Side-chain replacements in a nanobody against a Strongylidae cystatin domain-containing protein

The target is a cystatin domain-containing protein from Strongylidae: MVFLHFLVVLFAAAQGASGSDSIEATVISNQAYDPSMNDNHLQVFKNLLNDYIKTKKMSFKKNQVQEKVINVGGKFSLFYTLTNFDCNGFIDFAREGKSNARFVKTIKVKCGGKPETTIN

The starting nanobody, numbered sequentially rather than by an antibody scheme, is: QVQLQESGGGLVQAGGSLRVSCAASGRTISDYATAWFRQAPGKEREFLAAMFRKGKTYYGDSVRGRFTISRDYAKNSVDLQLDGLRPEDTAVYYCAAAESSGASLLDIFYDYWGQGTQVTVSS

The predicted pose of the binder on its target:
């Protein structure tokens, strides 16, 4: 009985960490925040992101994504809220994407109660 | 909220053309990022084309050069011109819109969906 309860607790914790917590991601670009240019900046970034996503085999079921343009220290930036995504999987995706994207200065990722991860 | 209705589907011979249209009601279509997807029986939904709120476009690789997304402001619609049609283009064609101004190839970004219009391409 103790062994079975231990397995159930571990499985629930792993499932909650991978599927129930929100991920907050801030993508800070090298472009100045400018209301007259922000839609152009967004197009450049999303075209790069869409091309990057094409290189991945991804399937989404109950995932949710919200995207907002924000100003971070005078830079055009995107704020994402990701629901039902795997934290470590998203960080790996972001690291690989950042390594090939000069448009992106920094990505900051916060998963649940964990310390923020900064990708430069 | 915006409501979307596709039209313009039908039967066409291979090599032919169709124009499918997505009329919006309740809101102005140019306030949204919009996209066209399709789904054939037994297949996953496929991204075709998207338009940013400000009018720039993004195309899927399988349809680049054959399909053209555009807006018709008088009809309050986003349209997809389908040229060089092949039997493998046979599918239900869906229109989608998002509150975000950024267009995406991922269907999970879109908040509003039409009911679809059937396109059938015969050999």
């Amino acid at each position: 009985m103790v062994f079975l309860h231990f397995l159930v607790v571990l499985f629930a914790a792993a499932q909650g960490a991978s599927g129930s917590d929100s991920i907050e991601a801030t993508v800070i670009s090298n472009q100045a925040y400018d209301p007259s240019m922000n839609d152009n900046h967004l197009q450049v970034f999303k075209n790069l992101l869409n091309d990057y996503i094409k290189t991945k085999k991804m399937s989404f079921k109950k995932n949710q994504v919200q995207e907002k343009v924000i100003n971070v220290g005078g830079k055009f930036s995107l704020f994402y809220t990701l629901t039902n995504f795997d934290c470590n999987g998203f960080i790996d995706f972001a690291r690989e994407g950042k390594s090939n994207a000069r448009f992106v200065k920094t990505i900051k990722v916060k998963c649940g109660g964990k310390p923020e991860t900064t990708i430069n | 909220q915006v409501q979307l209705q596709e039209s313009g589907g039908g039967l066409v011979q291979a090599g032919g053309s169709l124009r499918v249209s997505c009329a919006a009601s309740g809101r102005t279509i140019s306030d949204y990022a919009t996209a066209w997807f399709r789904q054939a029986p037994g297949k996953e939904r496929e991204f075709l084309a998207a338009m940013f709120r400000k009018g720039k476009t993004y195309y899927g690789d399988s349809v680049r050069g054959r399909f053209t997304i555009s807006r018709d402001y008088a009809k309050n619609s986003v349209d997809l011109q389908l040229d060089g049609l092949r039997p493998e283009d046979t599918a239900v064609y869906y229109c989608a819109a998002a509150e975000s101004s950024g267009a995406s190839l991922l269907d999970i970004f879109y908040d509003y969906w039409g009911q679809g219009t059937q396109v059938t391409v015969s050999s």

All structures, and all effects of a change on binding, are computed rather than measured.

The first trial changes binder Leu106 to Phe in CDR3, where the leucine rests against target Ile53 and Phe60. The replacement is computed to be favorable, and this variant becomes the parent, the design on which further trials build. The ring keeps both contacts and adds target Asn50 and Lys54, probably covering the helix more fully. Elsewhere, binder Ile108 gains a backbone hydrogen bond to target Val65, and binder Tyr58 trades hydrogen bonds with target Asp51 and Lys54 for one with Asn47.

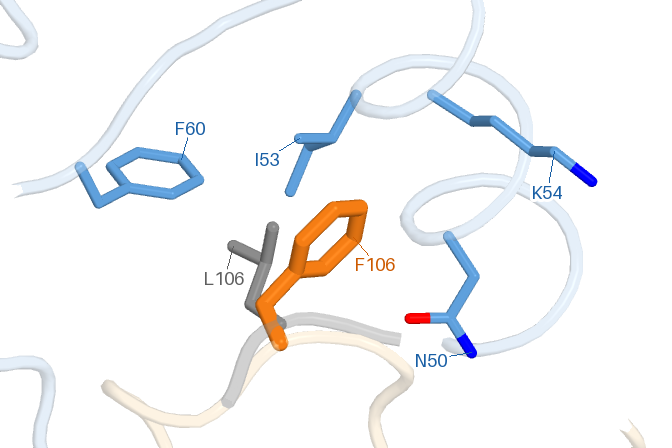
Leu106 to Phe, with the old side chain gray, the new one orange, and target Asn50, Ile53, Lys54 and Phe60 blue. Each close-up shows one of several predicted models, with close polar atoms joined by dashes; the discussion ignores those that don't recur across predictions.

Binder Lys56 to Phe alters a CDR2 residue lying against target Gln43. It comes out far behind the parent in the prediction. The ring touches target Asp39 and Gln43, but Asp39 loses its salt bridge to binder Arg53 and its hydrogen bond to binder Ser101, which likely outweighs the added packing.

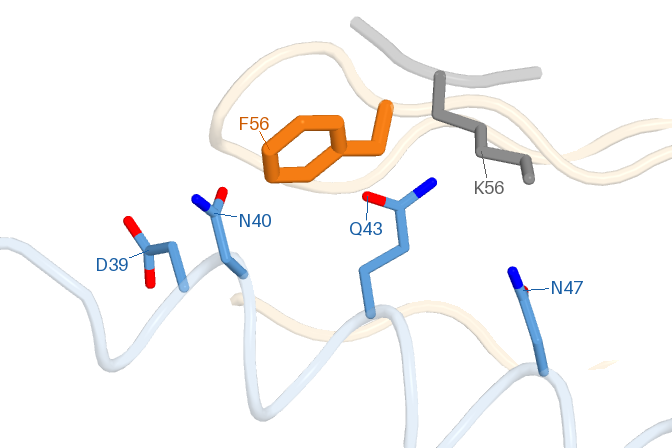
Lys56 to Phe, with target Asp39 and Gln43.

In CDR3, binder Leu105 to His replaces a residue that contacts target Asn50 and hydrogen-bonds to it through the backbone. The change is computed to be strongly unfavorable. The variant cannot be placed reliably on the target, so the cause is unclear.

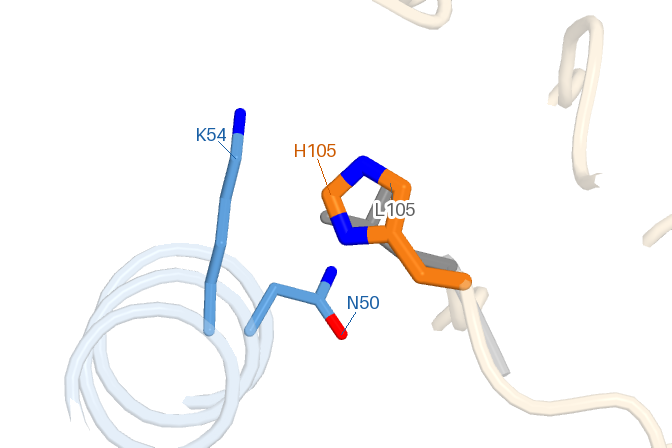
Leu105 to His, overlaid on the parent's pose, with target Asn50 and Lys54.

Binder Tyr58 to Leu removes a CDR2 ring that touches and hydrogen-bonds to target Asn47. The variant comes out ahead in the prediction and becomes the parent. Leucine only grazes target Asn47 and Asn50, so new contacts do not explain the gain; a smaller side chain may fit more easily beside the helix.

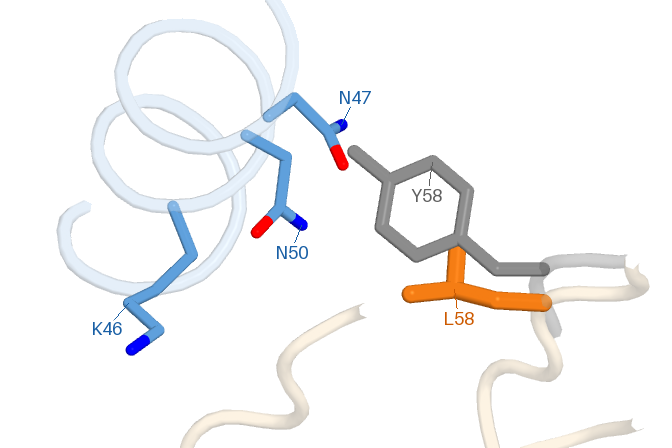
Tyr58 to Leu, with target Lys46, Asn47 and Asn50.

Binder Ser101 to Asn enlarges a CDR3 residue that hydrogen-bonds to target Asp39. It is computed to be highly unfavorable. No dependable complex emerges, possibly because the amide needs more room than the loop allows.

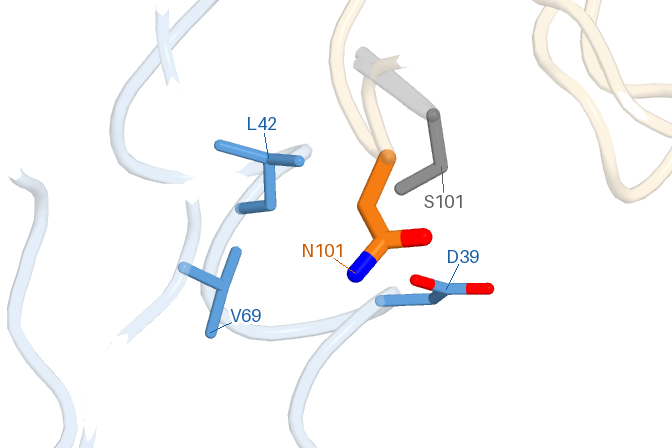
Ser101 to Asn, overlaid on the parent's pose, with target Asp39 and Leu42.

The next trial takes binder Ala103 to Tyr, at a CDR3 site in light contact with target Lys46 and Asn50. This falls far behind in the prediction. Its placement is uncertain, but the large ring may not fit where a methyl group faces the helix.

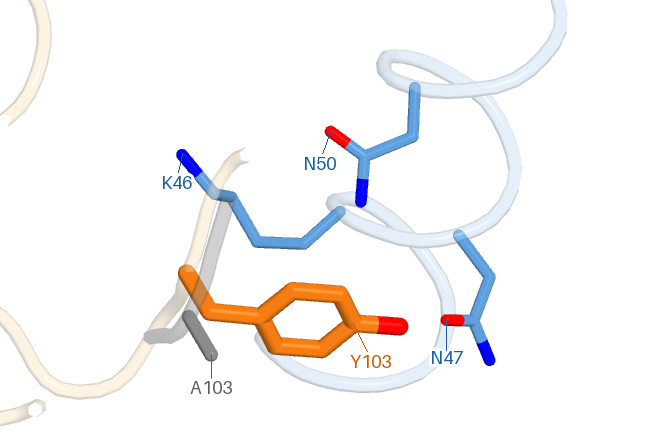
Ala103 to Tyr, overlaid on the parent's pose, with target Lys46 and Asn50.

Binder Leu58 to Ile revisits the CDR2 residue that grazes target Asn47 and Asn50. The computed result is about level, and leucine stays. Isoleucine just brushes Asn50, suggesting that branching matters little at so loose a contact.

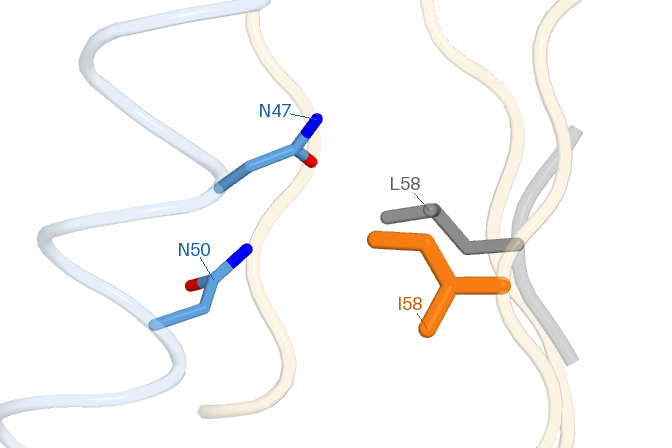
Leu58 to Ile, with target Asn47 and Asn50.

Binder Ile108 to Lys changes a CDR3 residue that nestles against target Phe60, Asn63 and Val65, with backbone hydrogen bonds to Gln64 and Val65. The replacement is computed to be very unfavorable. No reliable arrangement is found, plausibly because a charge is costly on this largely nonpolar patch.

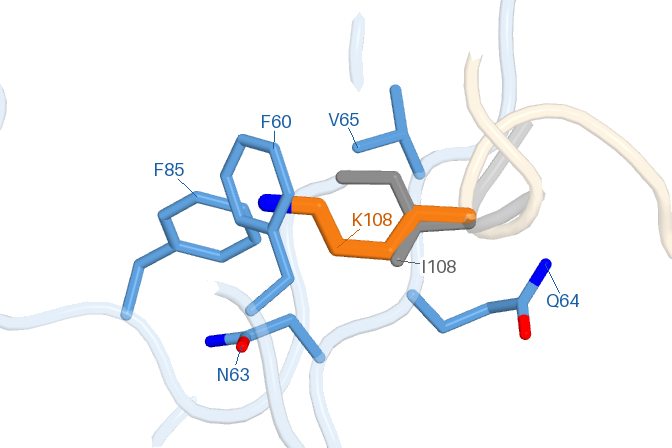
Ile108 to Lys, overlaid on the parent's pose, with target Phe60, Asn63 and Val65.

Binder Ser101 to Gly removes the hydroxyl that bonds to target Asp39. It comes out ahead in the prediction and is carried forward. Glycine makes only faint contact with target Leu42, so the benefit may come from reduced bulk or greater backbone freedom in CDR3.

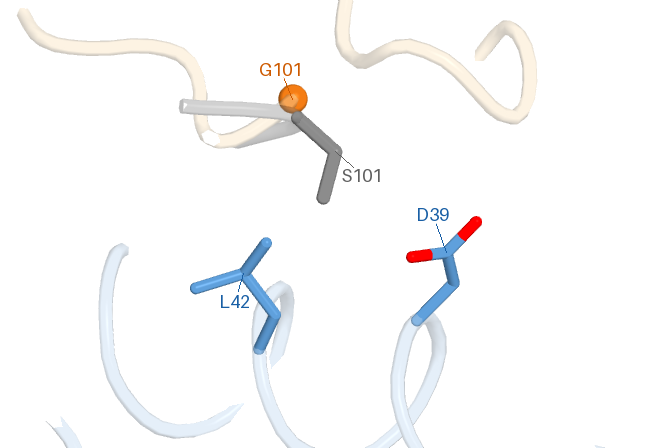
Ser101 to Gly, with target Asp39 and Leu42.

In the new parent, binder Gly101 to His puts a ring at the site of that faint contact with target Leu42. The change is computed to be unfavorable. Histidine touches and hydrogen-bonds to target Asp39, which apparently does not repay the loss of glycine's compactness or flexibility.

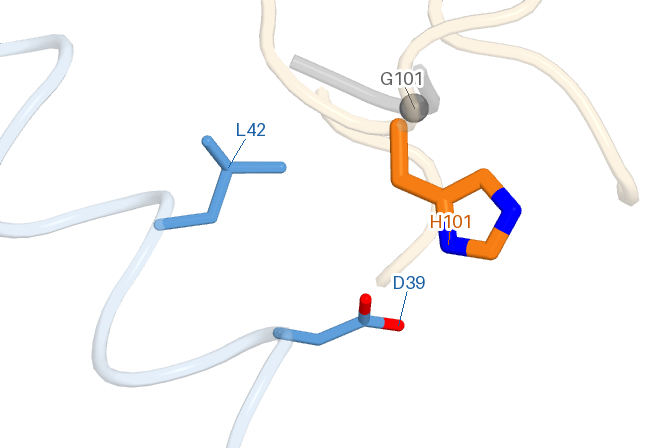
Gly101 to His, with target Asp39 and Leu42.

Binder Phe109 to Tyr adds a hydroxyl to a CDR3 ring seated against target Leu49, Ile53 and Val65. The prediction puts it far behind the parent. Its binding geometry is unresolved, but burying a polar group among these hydrocarbon side chains is a likely penalty.

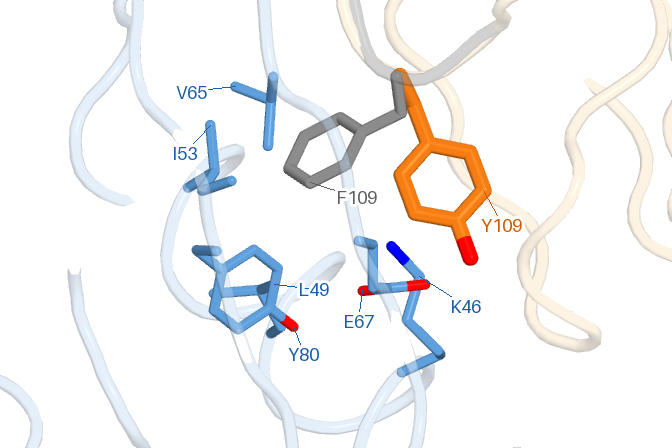
Phe109 to Tyr, overlaid on the parent's pose, with target Leu49, Ile53 and Val65.

Binder Ser100 to Lys lengthens a CDR3 residue that touches and hydrogen-bonds to target Glu67. It is computed to be strongly unfavorable. Although lysine could in principle pair with glutamate, no trustworthy complex results; the site may have room only for a short donor.

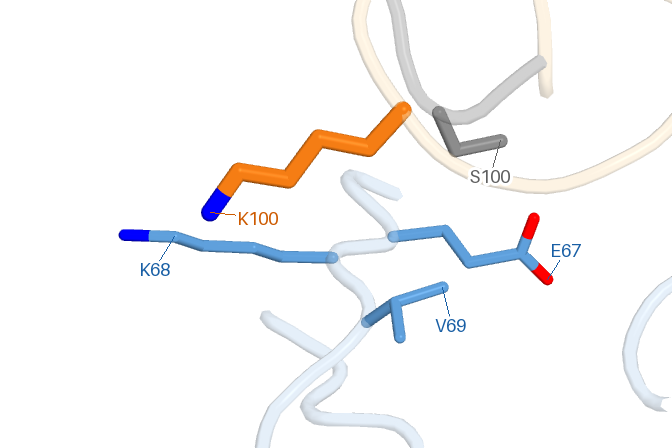
Ser100 to Lys, overlaid on the parent's pose, with target Glu67 and Lys68.

Binder Gly101 to Phe returns to the residue that skims target Leu42. This variant comes out far behind in the prediction. The ring lies against target Asp39, Leu42 and Val69, yet it may strain the loop or shield the aspartate from water, so more contact need not help.

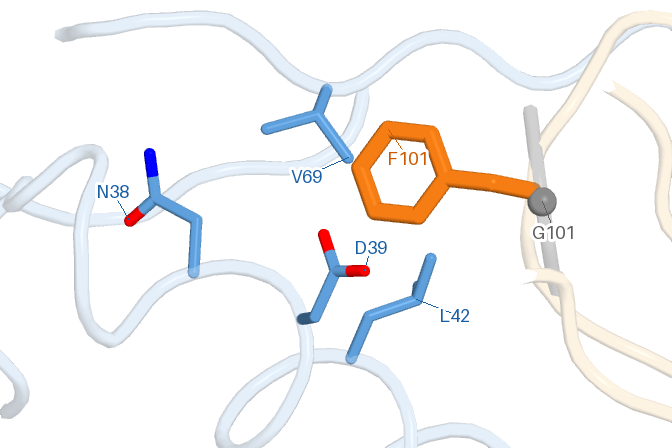
Gly101 to Phe, with target Asp39, Leu42 and Val69.

Binder Leu105 to Glu introduces a charge where leucine meets target Asn50 through packing and a backbone hydrogen bond. The replacement is computed to be roughly neutral and is not kept. Glutamate forms a salt bridge with target Lys54 while binder Asp61 loses its own, so one ion pair probably just substitutes for another.

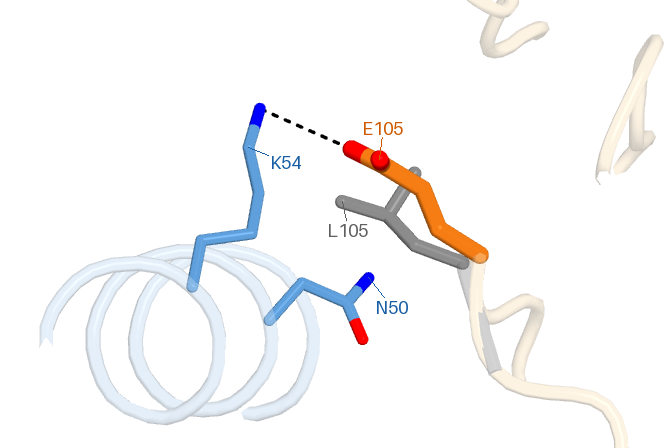
Leu105 to Glu, with target Asn50 and Lys54.

Binder Ser100 to Arg again replaces the hydroxyl bonded to target Glu67. It lands far behind the parent in the prediction. As with lysine, the complex is poorly defined, suggesting that a long cation is too bulky here or is repelled by nearby target Lys68.

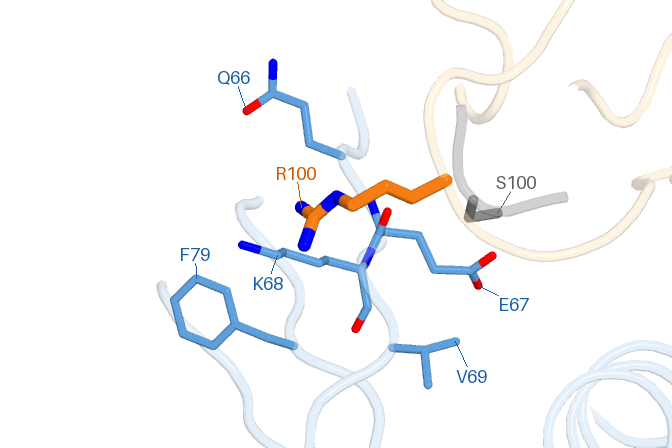
Ser100 to Arg, overlaid on the parent's pose, with target Glu67 and Lys68.

Binder Ile108 to Thr puts a smaller, polar branched residue where isoleucine meets target Phe60, Asn63 and Val65. The computed effect is highly unfavorable. No clear binding mode appears; together with the lysine result, this points to a need for nonpolar bulk.

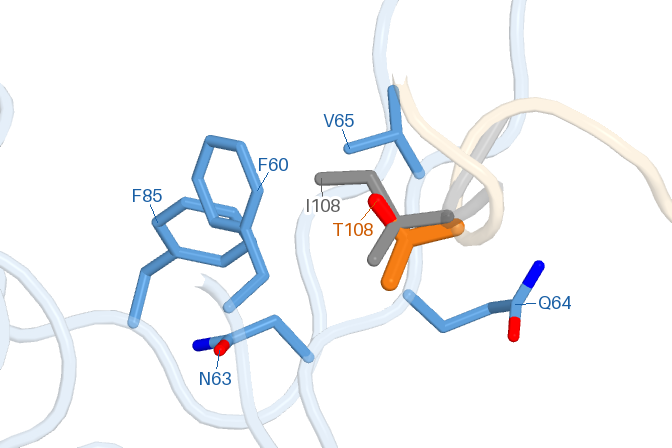
Ile108 to Thr, overlaid on the parent's pose, with target Phe60, Asn63 and Val65.

Binder Asp111 to Asn neutralizes a CDR3 residue in marginal contact with target Val65 and Gln66. It comes out about even in the prediction, leaving the parent unchanged. Asparagine hydrogen-bonds to the backbone of Val65, a bond that may merely replace one with water.

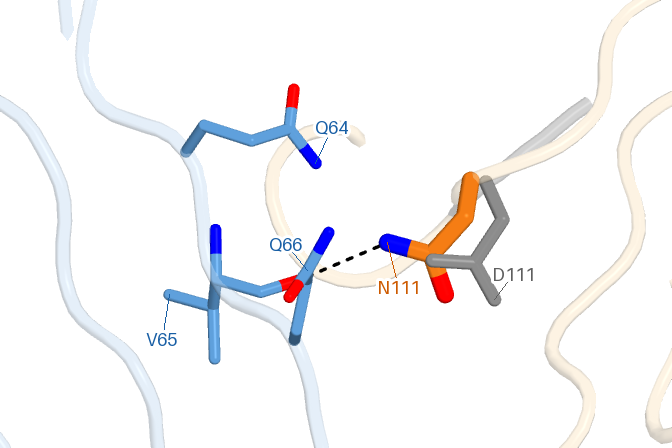
Asp111 to Asn, with target Gln64, Val65 and Gln66.

Binder Phe109 to Met exchanges the ring against target Leu49, Ile53 and Val65 for a flexible nonpolar chain. This is computed to be very unfavorable. The variant has no reliable placement and, taken with tyrosine, suggests that the site prefers a side chain both aromatic and nonpolar.

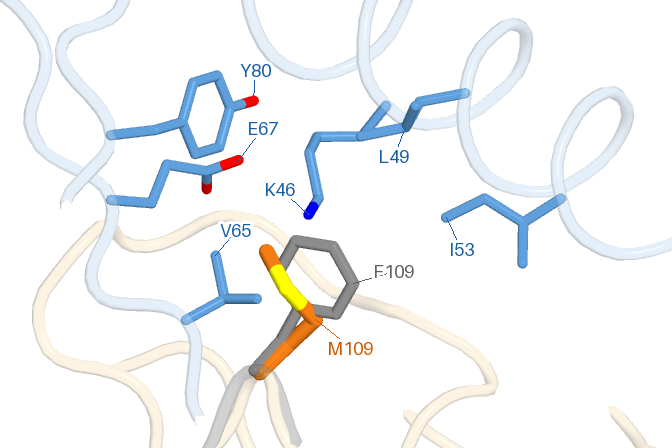
Phe109 to Met, overlaid on the parent's pose, with target Leu49, Ile53 and Val65.

The best design combines Leu106 to Phe, Tyr58 to Leu and Ser101 to Gly. It comes out far ahead of the starting nanobody in the prediction, with a confidently modelled interface. Its sequence is: QVQLQESGGGLVQAGGSLRVSCAASGRTISDYATAWFRQAPGKEREFLAAMFRKGKTLYGDSVRGRFTISRDYAKNSVDLQLDGLRPEDTAVYYCAAAESGGASLFDIFYDYWGQGTQVTVSS

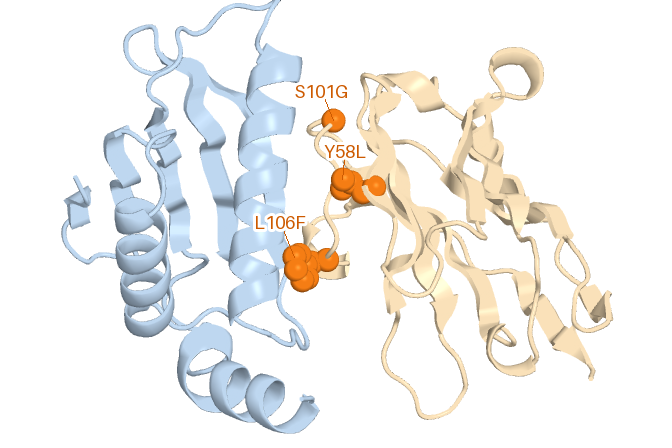
The final complex, with the target pale blue, the binder pale orange, and binder Leu58, Gly101 and Phe106 marked by orange spheres.

Against this target, the predictions favor a nonpolar CDR3 core in which binder Phe106, Ile108 and Phe109 cover target Leu49, Ile53, Phe60 and Val65. Polar contacts surround it: binder Ser100 bonds to target Glu67, and binder Ala103, Ser104 and Leu105 bond to target Asn50. Binder Arg53 and the framework residue Asp61 form salt bridges with target Asp39 and Lys54, respectively, while binder Phe52 and Lys56 rest against target Gln43.

On the binder, the predictions prefer phenylalanine at 106 and 109, isoleucine at 108, small residues at 100 and 103, glycine at 101, and leucine or isoleucine at 58. They disfavor polar side chains at 108, tyrosine or methionine at 109, long cations at 100, added bulk at 101 or 103, histidine at 105 and phenylalanine at 56. An added contact brings little predicted benefit when it displaces an existing salt bridge.